# Side-chain changes in a nanobody against PqqA binding protein

Our target is PqqA binding protein, or possibly one domain of it. The site we are looking at is mostly helical, with a short stretch of strand and some loop residues, and it mixes hydrophobic surface with a few charges.

Here is the target: MDPAAIPALPRGVRLHHDRVRGGWVLLAPERAVTLDPIAHAILSEVDGTRSLAEITGILAARYAAPPEQIAADAAGFLQALHARRFLDLSP

And here is the starting nanobody: QVQLVESGGGMVQPGGSLRLSCAASGFTFSKYFMHWVRRAPGKGPEWVSTISPSGYFKSYADSVEGRFTISRDNAKNTLYLQMNSLKPEDTALYYCAKSDEPGFPDGLDYWGQGTQVTVSS

Modelled complex:
């Protein structure tokens, strides 16, 4: 995945806190994906303007972790969401 | 052909420690999120902890945070759960679980047979 790529939630897709079940979901018009805390942490940095490199830097600092390892985990997750059409990537 | 084999369970007094292991085979272990799930007597499954493929993202249920540590050794295809300050409510059958797809933490395709942890005086 290109570190300059900018992930964004597509129209109609949003993060939602499910207070009844105590967790976060990624809501789309016809479906929802339950997010574990790791998935939520990554997605919470997706704002449609930050590149993968910028998201990686934020997460590496928060978790006091090697940026290369954080980049691999974050990129893998975001790429899987993109393949499932829960996420747009630009360019 | 995916296999997950848990071990390291046993009987321990409250306040004690145990280290669970999970030997993984039949898939590229280093590409998957891995989980610990437990089932207490008379209850449904309860998620315990998740670890990212690199091992650097870790998450825990509120009930175990601060007492349990998840880790992995990708060279040995092994997942671990270090359990400290054990309480009677931690008594359960503990399962190692693999996420459904590489790089994605959701879904629980395969579970092991479980290893029993019993905490009682």
């Amino acid at each position: 995945m290109d570190p300059a790529a900018i992930p964004a939630l597509p129209r109609g897709v949003r993060l939602h806190h499910d207070r009844v079940r105590g967790g976060w979901v990624l809501l789309a018009p016809e479906r929802a994906v339950t997010l574990d805390p790791i998935a939520h942490a990554i997605l919470s940095e997706v704002d449609g303007t930050r590149s993968l490199a910028e998201i990686t830097g934020i997460l590496a600092a928060r978790y006091a972790a090697p940026p290369e390892q954080i980049a691999a985990d974050a990129a893998g997750f975001l790429q899987a969401l993109h393949a499932r059409r829960f996420l747009d990537l630009s360019p | 052909q995916v296999q997950l084999v848990e071990s390291g369970g046993g009987m321990v007094q409250p306040g004690g420690s145990l280290r669970l292991s999970c030997a993984a085979s039949g898939f590229t272990f280093s590409k998957y999120f891995m989980h610990w799930v437990r089932r207490a007597p008379g209850k449904g499954p309860e998620w315990v902890s998740t670890i990212s493929p690199s091992g650097y993202f870790k998450s825990y249920a509120d009930s175990v945070e601060g007492r349990f540590t998840i880790s992995r050794d990708n060279a040995k295809n092994t997942l671990y759960l270090q359990m400290n300050s054990l309480k009677p409510e931690d008594t359960a059958l503990y399962y190692c679980a693999k996420s459904d797809e590489p790089g994605f933490p959701d879904g629980l395709d395969y579970w092991g047979q479980g290893t029993q942890v019993t905490v009682s005086s």

None of these binders has been made or tested, so every structure and binding effect is a prediction. Each round changes the current lead, meaning the best design so far.

1. We begin with Ser54Asp and Glu101Ala. Ser54, in the binder's CDR2, rests against target Gln69 and hydrogen-bonds to Asp73 through both backbone and side chain. Glu101, in CDR3, forms a salt bridge with target Arg84. In this binder, the pair is predicted to reduce binding sharply, and no reliable complex emerges. An acid beside target Asp73 may be repelled, but we cannot separate that from losing the salt bridge.

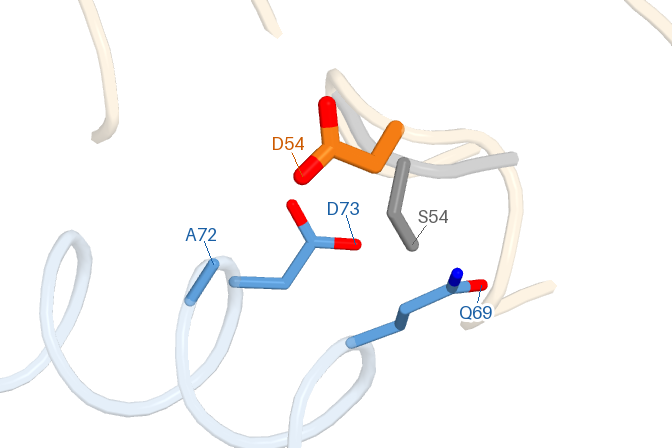
Ser54Asp beside target Gln69, Ala72 and Asp73, with the old side chain gray, the new one orange and target residues blue. Throughout, dashed lines are the polar contacts of just the one model drawn; a bond that most other predictions lack is treated as absent in the text.

2. Next come Ser52Lys and Ser54Asn, replacing two serines that hydrogen-bond to target Asp73. We try them, and binding drops steeply, per the model. The binder's placement is uncertain, so we have no new contacts to inspect. Lysine offers a complementary charge, but larger side chains probably cannot reproduce the close fit of two hydroxyls.

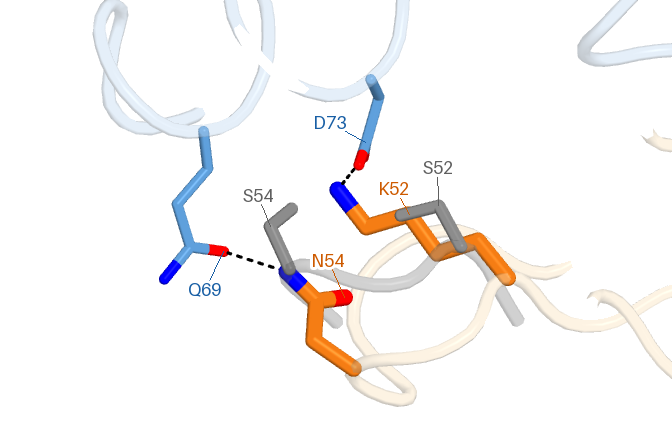
Ser52Lys and Ser54Asn near target Gln69 and Asp73.

3. Now Ser54His alone replaces the serine that meets target Gln69 and Asp73. Note that this is expected to weaken the complex. There is no dependable structure, though a ring plausibly fits poorly where the hydroxyl sat. The starting design remains the current lead.

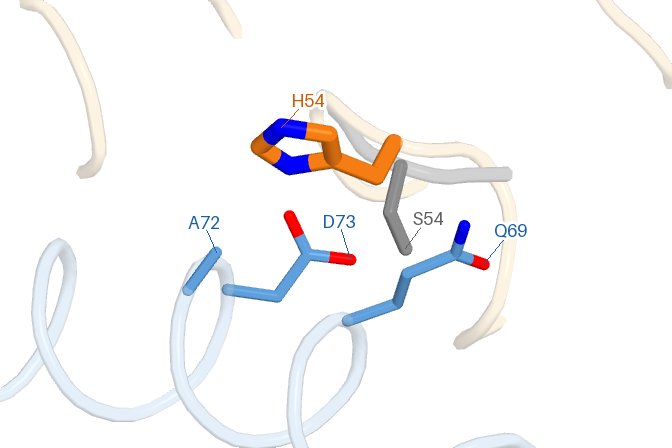
Ser54His with target Gln69, Ala72 and Asp73.

4. We turn to CDR3 with Gly103Gln and Pro105Leu. The glycine grazes target Gly76 and Phe77, and the proline lies against target Asp36 and Phe77. Versus the current lead, this variant is probably the stronger binder in the model, so both changes carry forward. Neither new residue holds a steady contact, and binder Phe104 leaves target Ala80, so the contacts do not explain the gain.

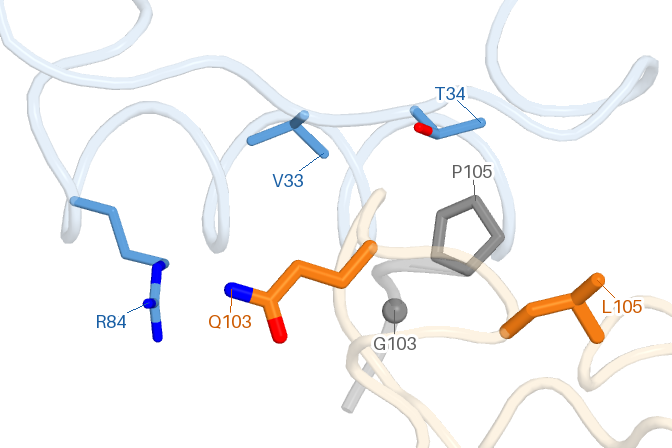
Gly103Gln and Pro105Leu with target Val33, Thr34 and Arg84, the old binder overlaid on the new pose.

5. This round combines Lys58Gln in CDR2 with Phe104Gln in CDR3. The lysine brushes target Ile38, and the phenylalanine now only skims target Thr34 and Leu35. From what the model says, the pair likely has no effect on binding, and we leave it behind. Gln104 lightly touches target Arg84. Binder Gln103 gains target Gly76, and binder Leu105 gains target Ile38 and Ala39, while binder Glu101 slips off Arg84. These shifts may cancel.

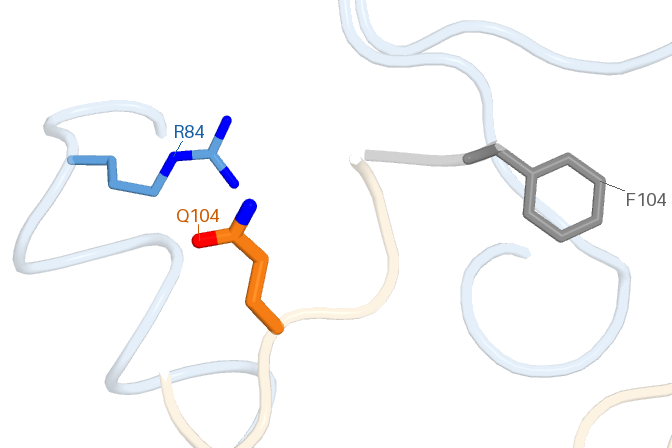
Phe104Gln near target Arg84, the old binder overlaid on the new pose.

6. Ile51Met changes a CDR2 residue in marginal contact with target Ile38. In this binder, it is not predicted to alter binding, and isoleucine stays. Methionine makes the same faint contact, which suggests that neither side chain contributes much to the interface.

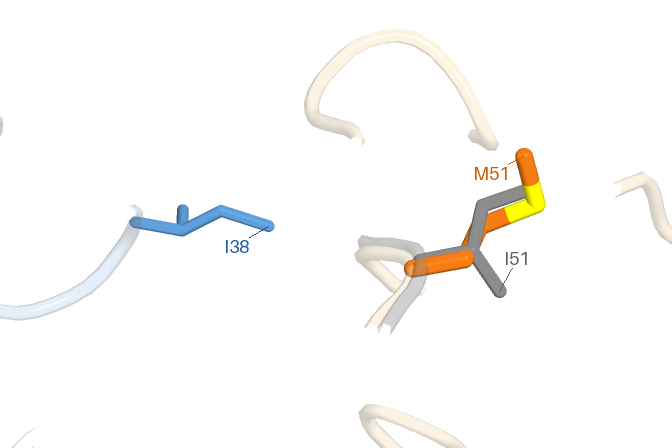
Ile51Met near target Ile38.

7. Here we have Ser54Lys with Asp100Ile. The serine bonds to target Asp73, while the CDR3 aspartate has no consistent target partner. We try the pair, and modelled binding falls a long way, leaving no trustworthy pose. Lysine may be too long for position 54 despite its charge, although Asp100Ile could also disturb CDR3. We keep neither.

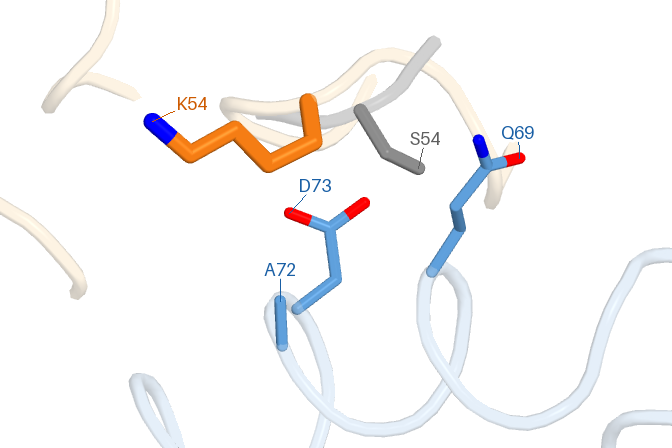
Ser54Lys beside target Gln69, Ala72 and Asp73.

8. Consider Thr50Arg with Glu101Asp. The CDR2 threonine sits against target Ile38, and the glutamate against target Arg84. Note that the pair is expected to weaken the complex, so the current lead stands. Yet both new residues form salt bridges, Arg50 with target Asp36 and Asp101 with target Arg84. Meanwhile, framework Trp47 loses target Pro37. Perhaps the bridges cannot repay the lost packing and the cost of burying charge.

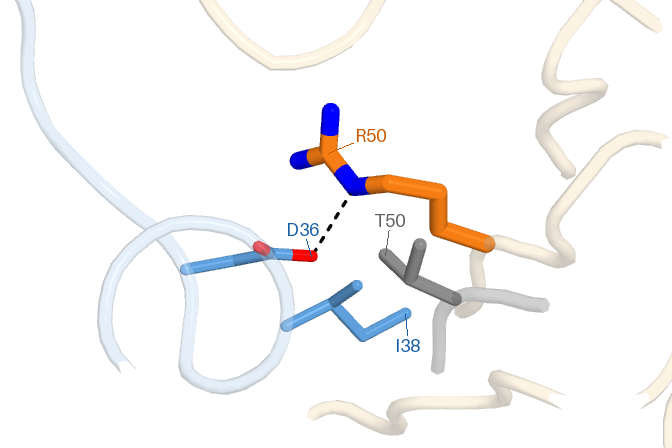
Thr50Arg with target Asp36 and Ile38.

9. Now take Ser54Thr and Glu101Tyr, where the serine meets target Gln69 and Asp73 and the glutamate meets target Arg84. Versus the current lead, this variant is predicted to be about as good a binder, and it is not adopted. Thr54 preserves both hydrogen bonds to Asp73, and Tyr101 lies against target Ala80 and Arg84. A small hydroxyl-bearing residue seems to be what suits position 54.

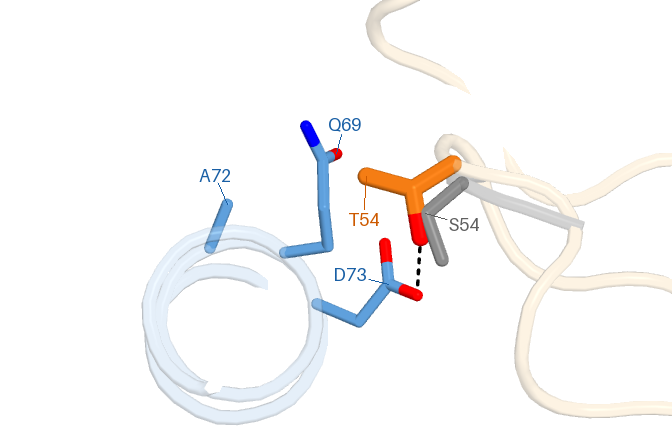
Ser54Thr beside target Gln69, Ala72 and Asp73.

10. Glu101Gln removes the charge from the residue leaning on target Arg84. From what the model says, it likely leaves binding as it is, so glutamate stays. Gln101 has no lasting target contact, which suggests that this interaction is dispensable here.

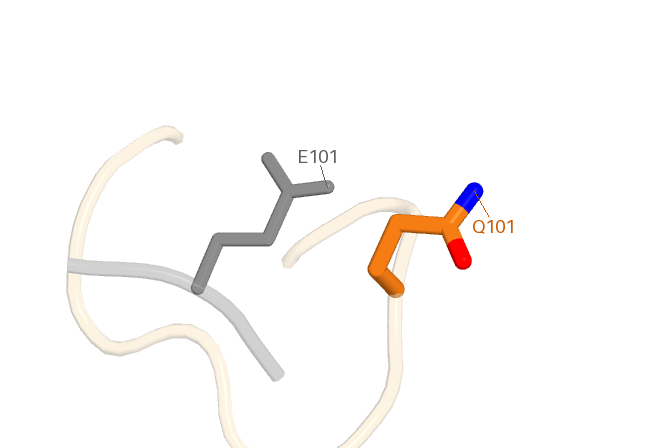
Glu101Gln, the old binder overlaid on the new pose, with no target residue close enough to draw.

11. Next are Phe33Leu and Lys58Tyr. The CDR1 phenylalanine presses on target Ile38 and Phe77, and the lysine grazes Ile38. In this binder, the pair makes no real difference to computed binding and is set aside. Leu33 only brushes target Asp36 and Ile38, and Tyr58 stays peripheral. Binder Ser59 and Glu101 lose their packing on target Ile38 and Arg84, respectively. Apparently the ring at position 33 is not essential.

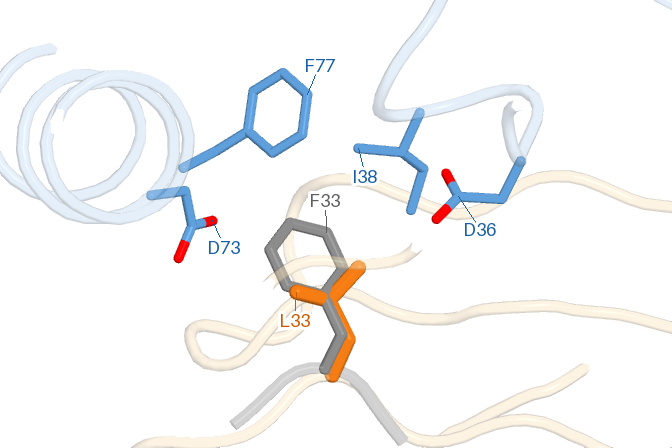
Phe33Leu among target Asp36, Ile38, Asp73 and Phe77.

12. Tyr56Phe takes the hydroxyl off a CDR2 ring that covers target Ala65, Pro66 and Gln69. We try it, and binding holds steady, per the model. Phenylalanine covers the same residues, so the ring probably does the work. Tyrosine remains.

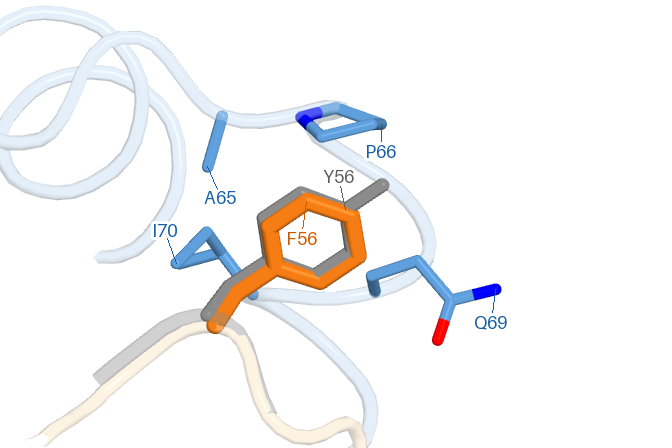
Tyr56Phe against target Ala65, Pro66, Gln69 and Ile70.

13. Pro53Leu and Pro102Leu replace a CDR2 proline that just reaches target Asp73 and a CDR3 proline resting on target Phe77 and Leu81. Note that the complex is expected to be about as stable as before, so both prolines stay. Leu53 makes a backbone hydrogen bond to Asp73, Leu102 meets target Ala80, and binder Leu105 gains target Thr34. Possibly offsetting this, binder Ser54 loses target Gln69, and binder Phe57 loses target Ile42 and Leu59.

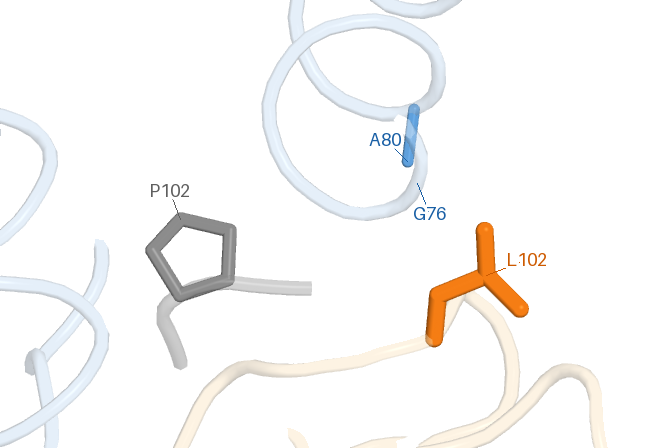
Pro102Leu near target Gly76 and Ala80, the old binder overlaid on the new pose.

14. This round brings Thr50Met and Tyr56Met. The threonine touches target Ile38, and the tyrosine spans target Ala65, Pro66 and Gln69. From what the model says, the pair likely diminishes binding greatly, and we discard it. No convincing complex is predicted. Crowding at position 50, loss of the ring at 56, or both could be responsible.

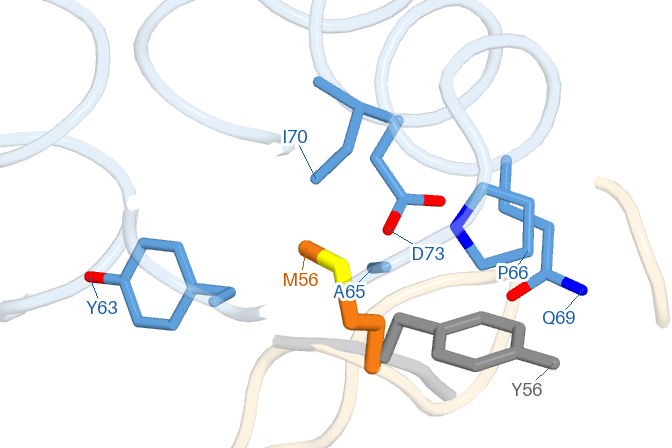
Tyr56Met with target residues including Tyr63, Ala65, Pro66 and Gln69.

15. Now we have Phe33Asn and Phe104Leu. The first ring lies against target Ile38 and Phe77, and the second skims target Thr34 and Leu35. In this binder, the pair is predicted to boost binding, and both changes join the current lead. Asn33 hydrogen-bonds to target Asp36, while Leu104 settles onto target Phe77, Ala80, Leu81 and Arg84. Binder Gln103 bonds to the backbone of target Asp73, though binder Ser59 loses target Ile38. The new polar pairing and hydrophobic fit may both help, and we cannot divide the credit.

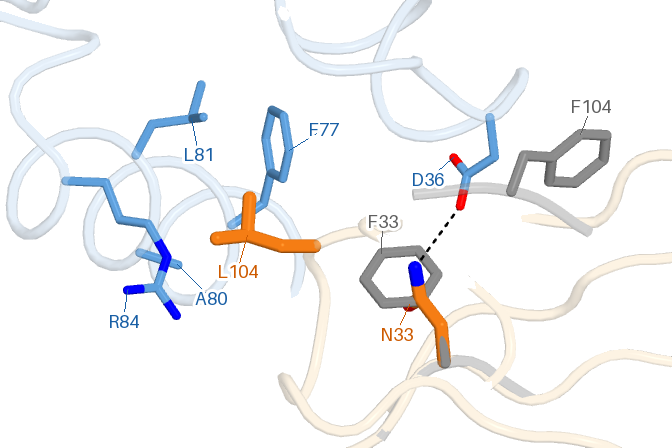
Phe33Asn and Phe104Leu with target Asp36, Phe77, Ala80, Leu81 and Arg84, the old binder overlaid on the new pose.

16. Lys58Thr comes with Leu104Tyr. The lysine has no steady partner, and the leucine covers target Phe77, Ala80, Leu81 and Arg84. We try them, and predicted binding stays level, so neither is kept. Thr58 grazes target Tyr63. Tyr104 trades target Ala80 for Val33 and adds a hydrogen bond to Arg84, which may gain little over bonding to water.

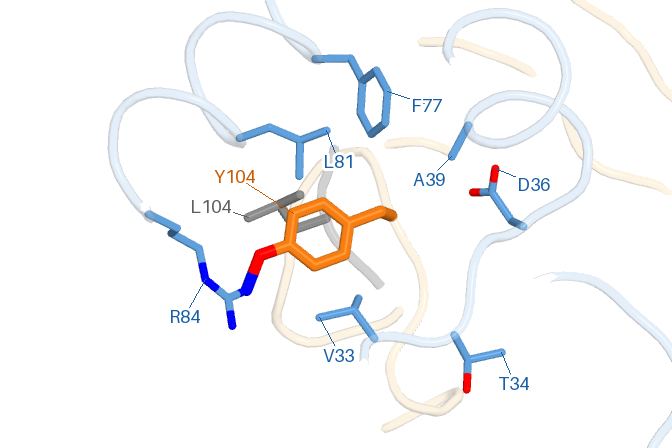
Leu104Tyr with target residues including Val33, Phe77, Leu81 and Arg84.

17. Phe57Met changes the CDR2 residue nestled among target Ile38, Ile42, Leu59, Tyr63, Ile70 and Asp73. Note that this is expected to strengthen the complex greatly, and we keep it. Met57 retains those contacts except Asp73. Binder Leu104 shifts from target Ala80 to Val33, and binder Glu101 loses packing against target Arg84. A flexible chain plausibly fits this hydrophobic pocket better than a rigid ring, without pressing on the charged aspartate.

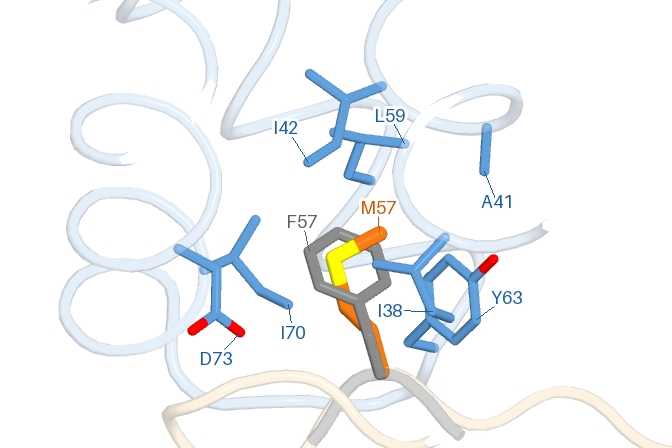
Phe57Met among target Ile38, Ala41, Ile42, Leu59, Tyr63, Ile70 and Asp73.

That gives us the best design overall, carrying Phe33Asn, Phe57Met, Gly103Gln, Phe104Leu and Pro105Leu. It is predicted to bind far better than the start, and its interface is modelled with confidence.

Here is its sequence: QVQLVESGGGMVQPGGSLRLSCAASGFTFSKYNMHWVRRAPGKGPEWVSTISPSGYMKSYADSVEGRFTISRDNAKNTLYLQMNSLKPEDTALYYCAKSDEPQLLDGLDYWGQGTQVTVSS

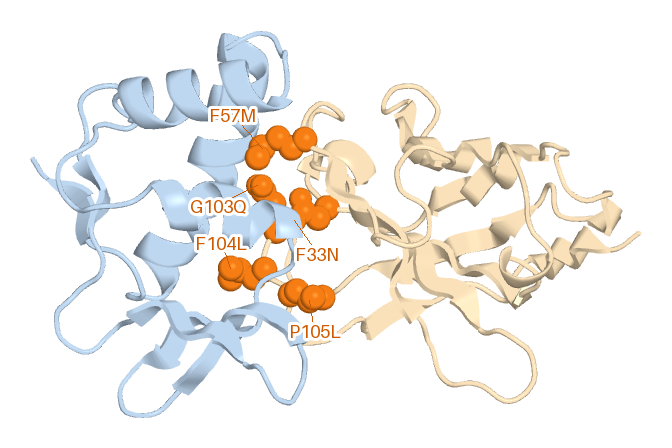
The whole final complex, with the target pale blue, the binder pale orange and side chains that differ from the start as orange spheres.

So what does this target want? In CDR2, the predictions favor methionine over phenylalanine at 57, in the pocket lined by target Ile38, Ile42, Leu59, Tyr63 and Ile70. This is the one gain we can assign to a single change. They also favor small hydroxyls facing target Asp73, with serine at 52 and serine or threonine at 54. At 56, either tyrosine or phenylalanine serves to cover the target loop around Pro66.

Elsewhere, they favor binder Asn33, bonded to target Asp36, together with leucine at 104 on target Phe77 and Leu81, where tyrosine also seems acceptable. Binder Gln103 and Leu105 are favored as a pair. In the final model, the glutamine bonds to the target backbone at Asp73 and Phe77, and the leucine pairs backbone to backbone with target Thr34. Binder positions 51, 58 and 101 appear more forgiving.

The predictions argue against bulky or charged residues at 52 and 54 and, less certainly, long side chains at 50, though most of that evidence comes from paired changes. And they caution us against giving up snug packing for the sake of an extra salt bridge.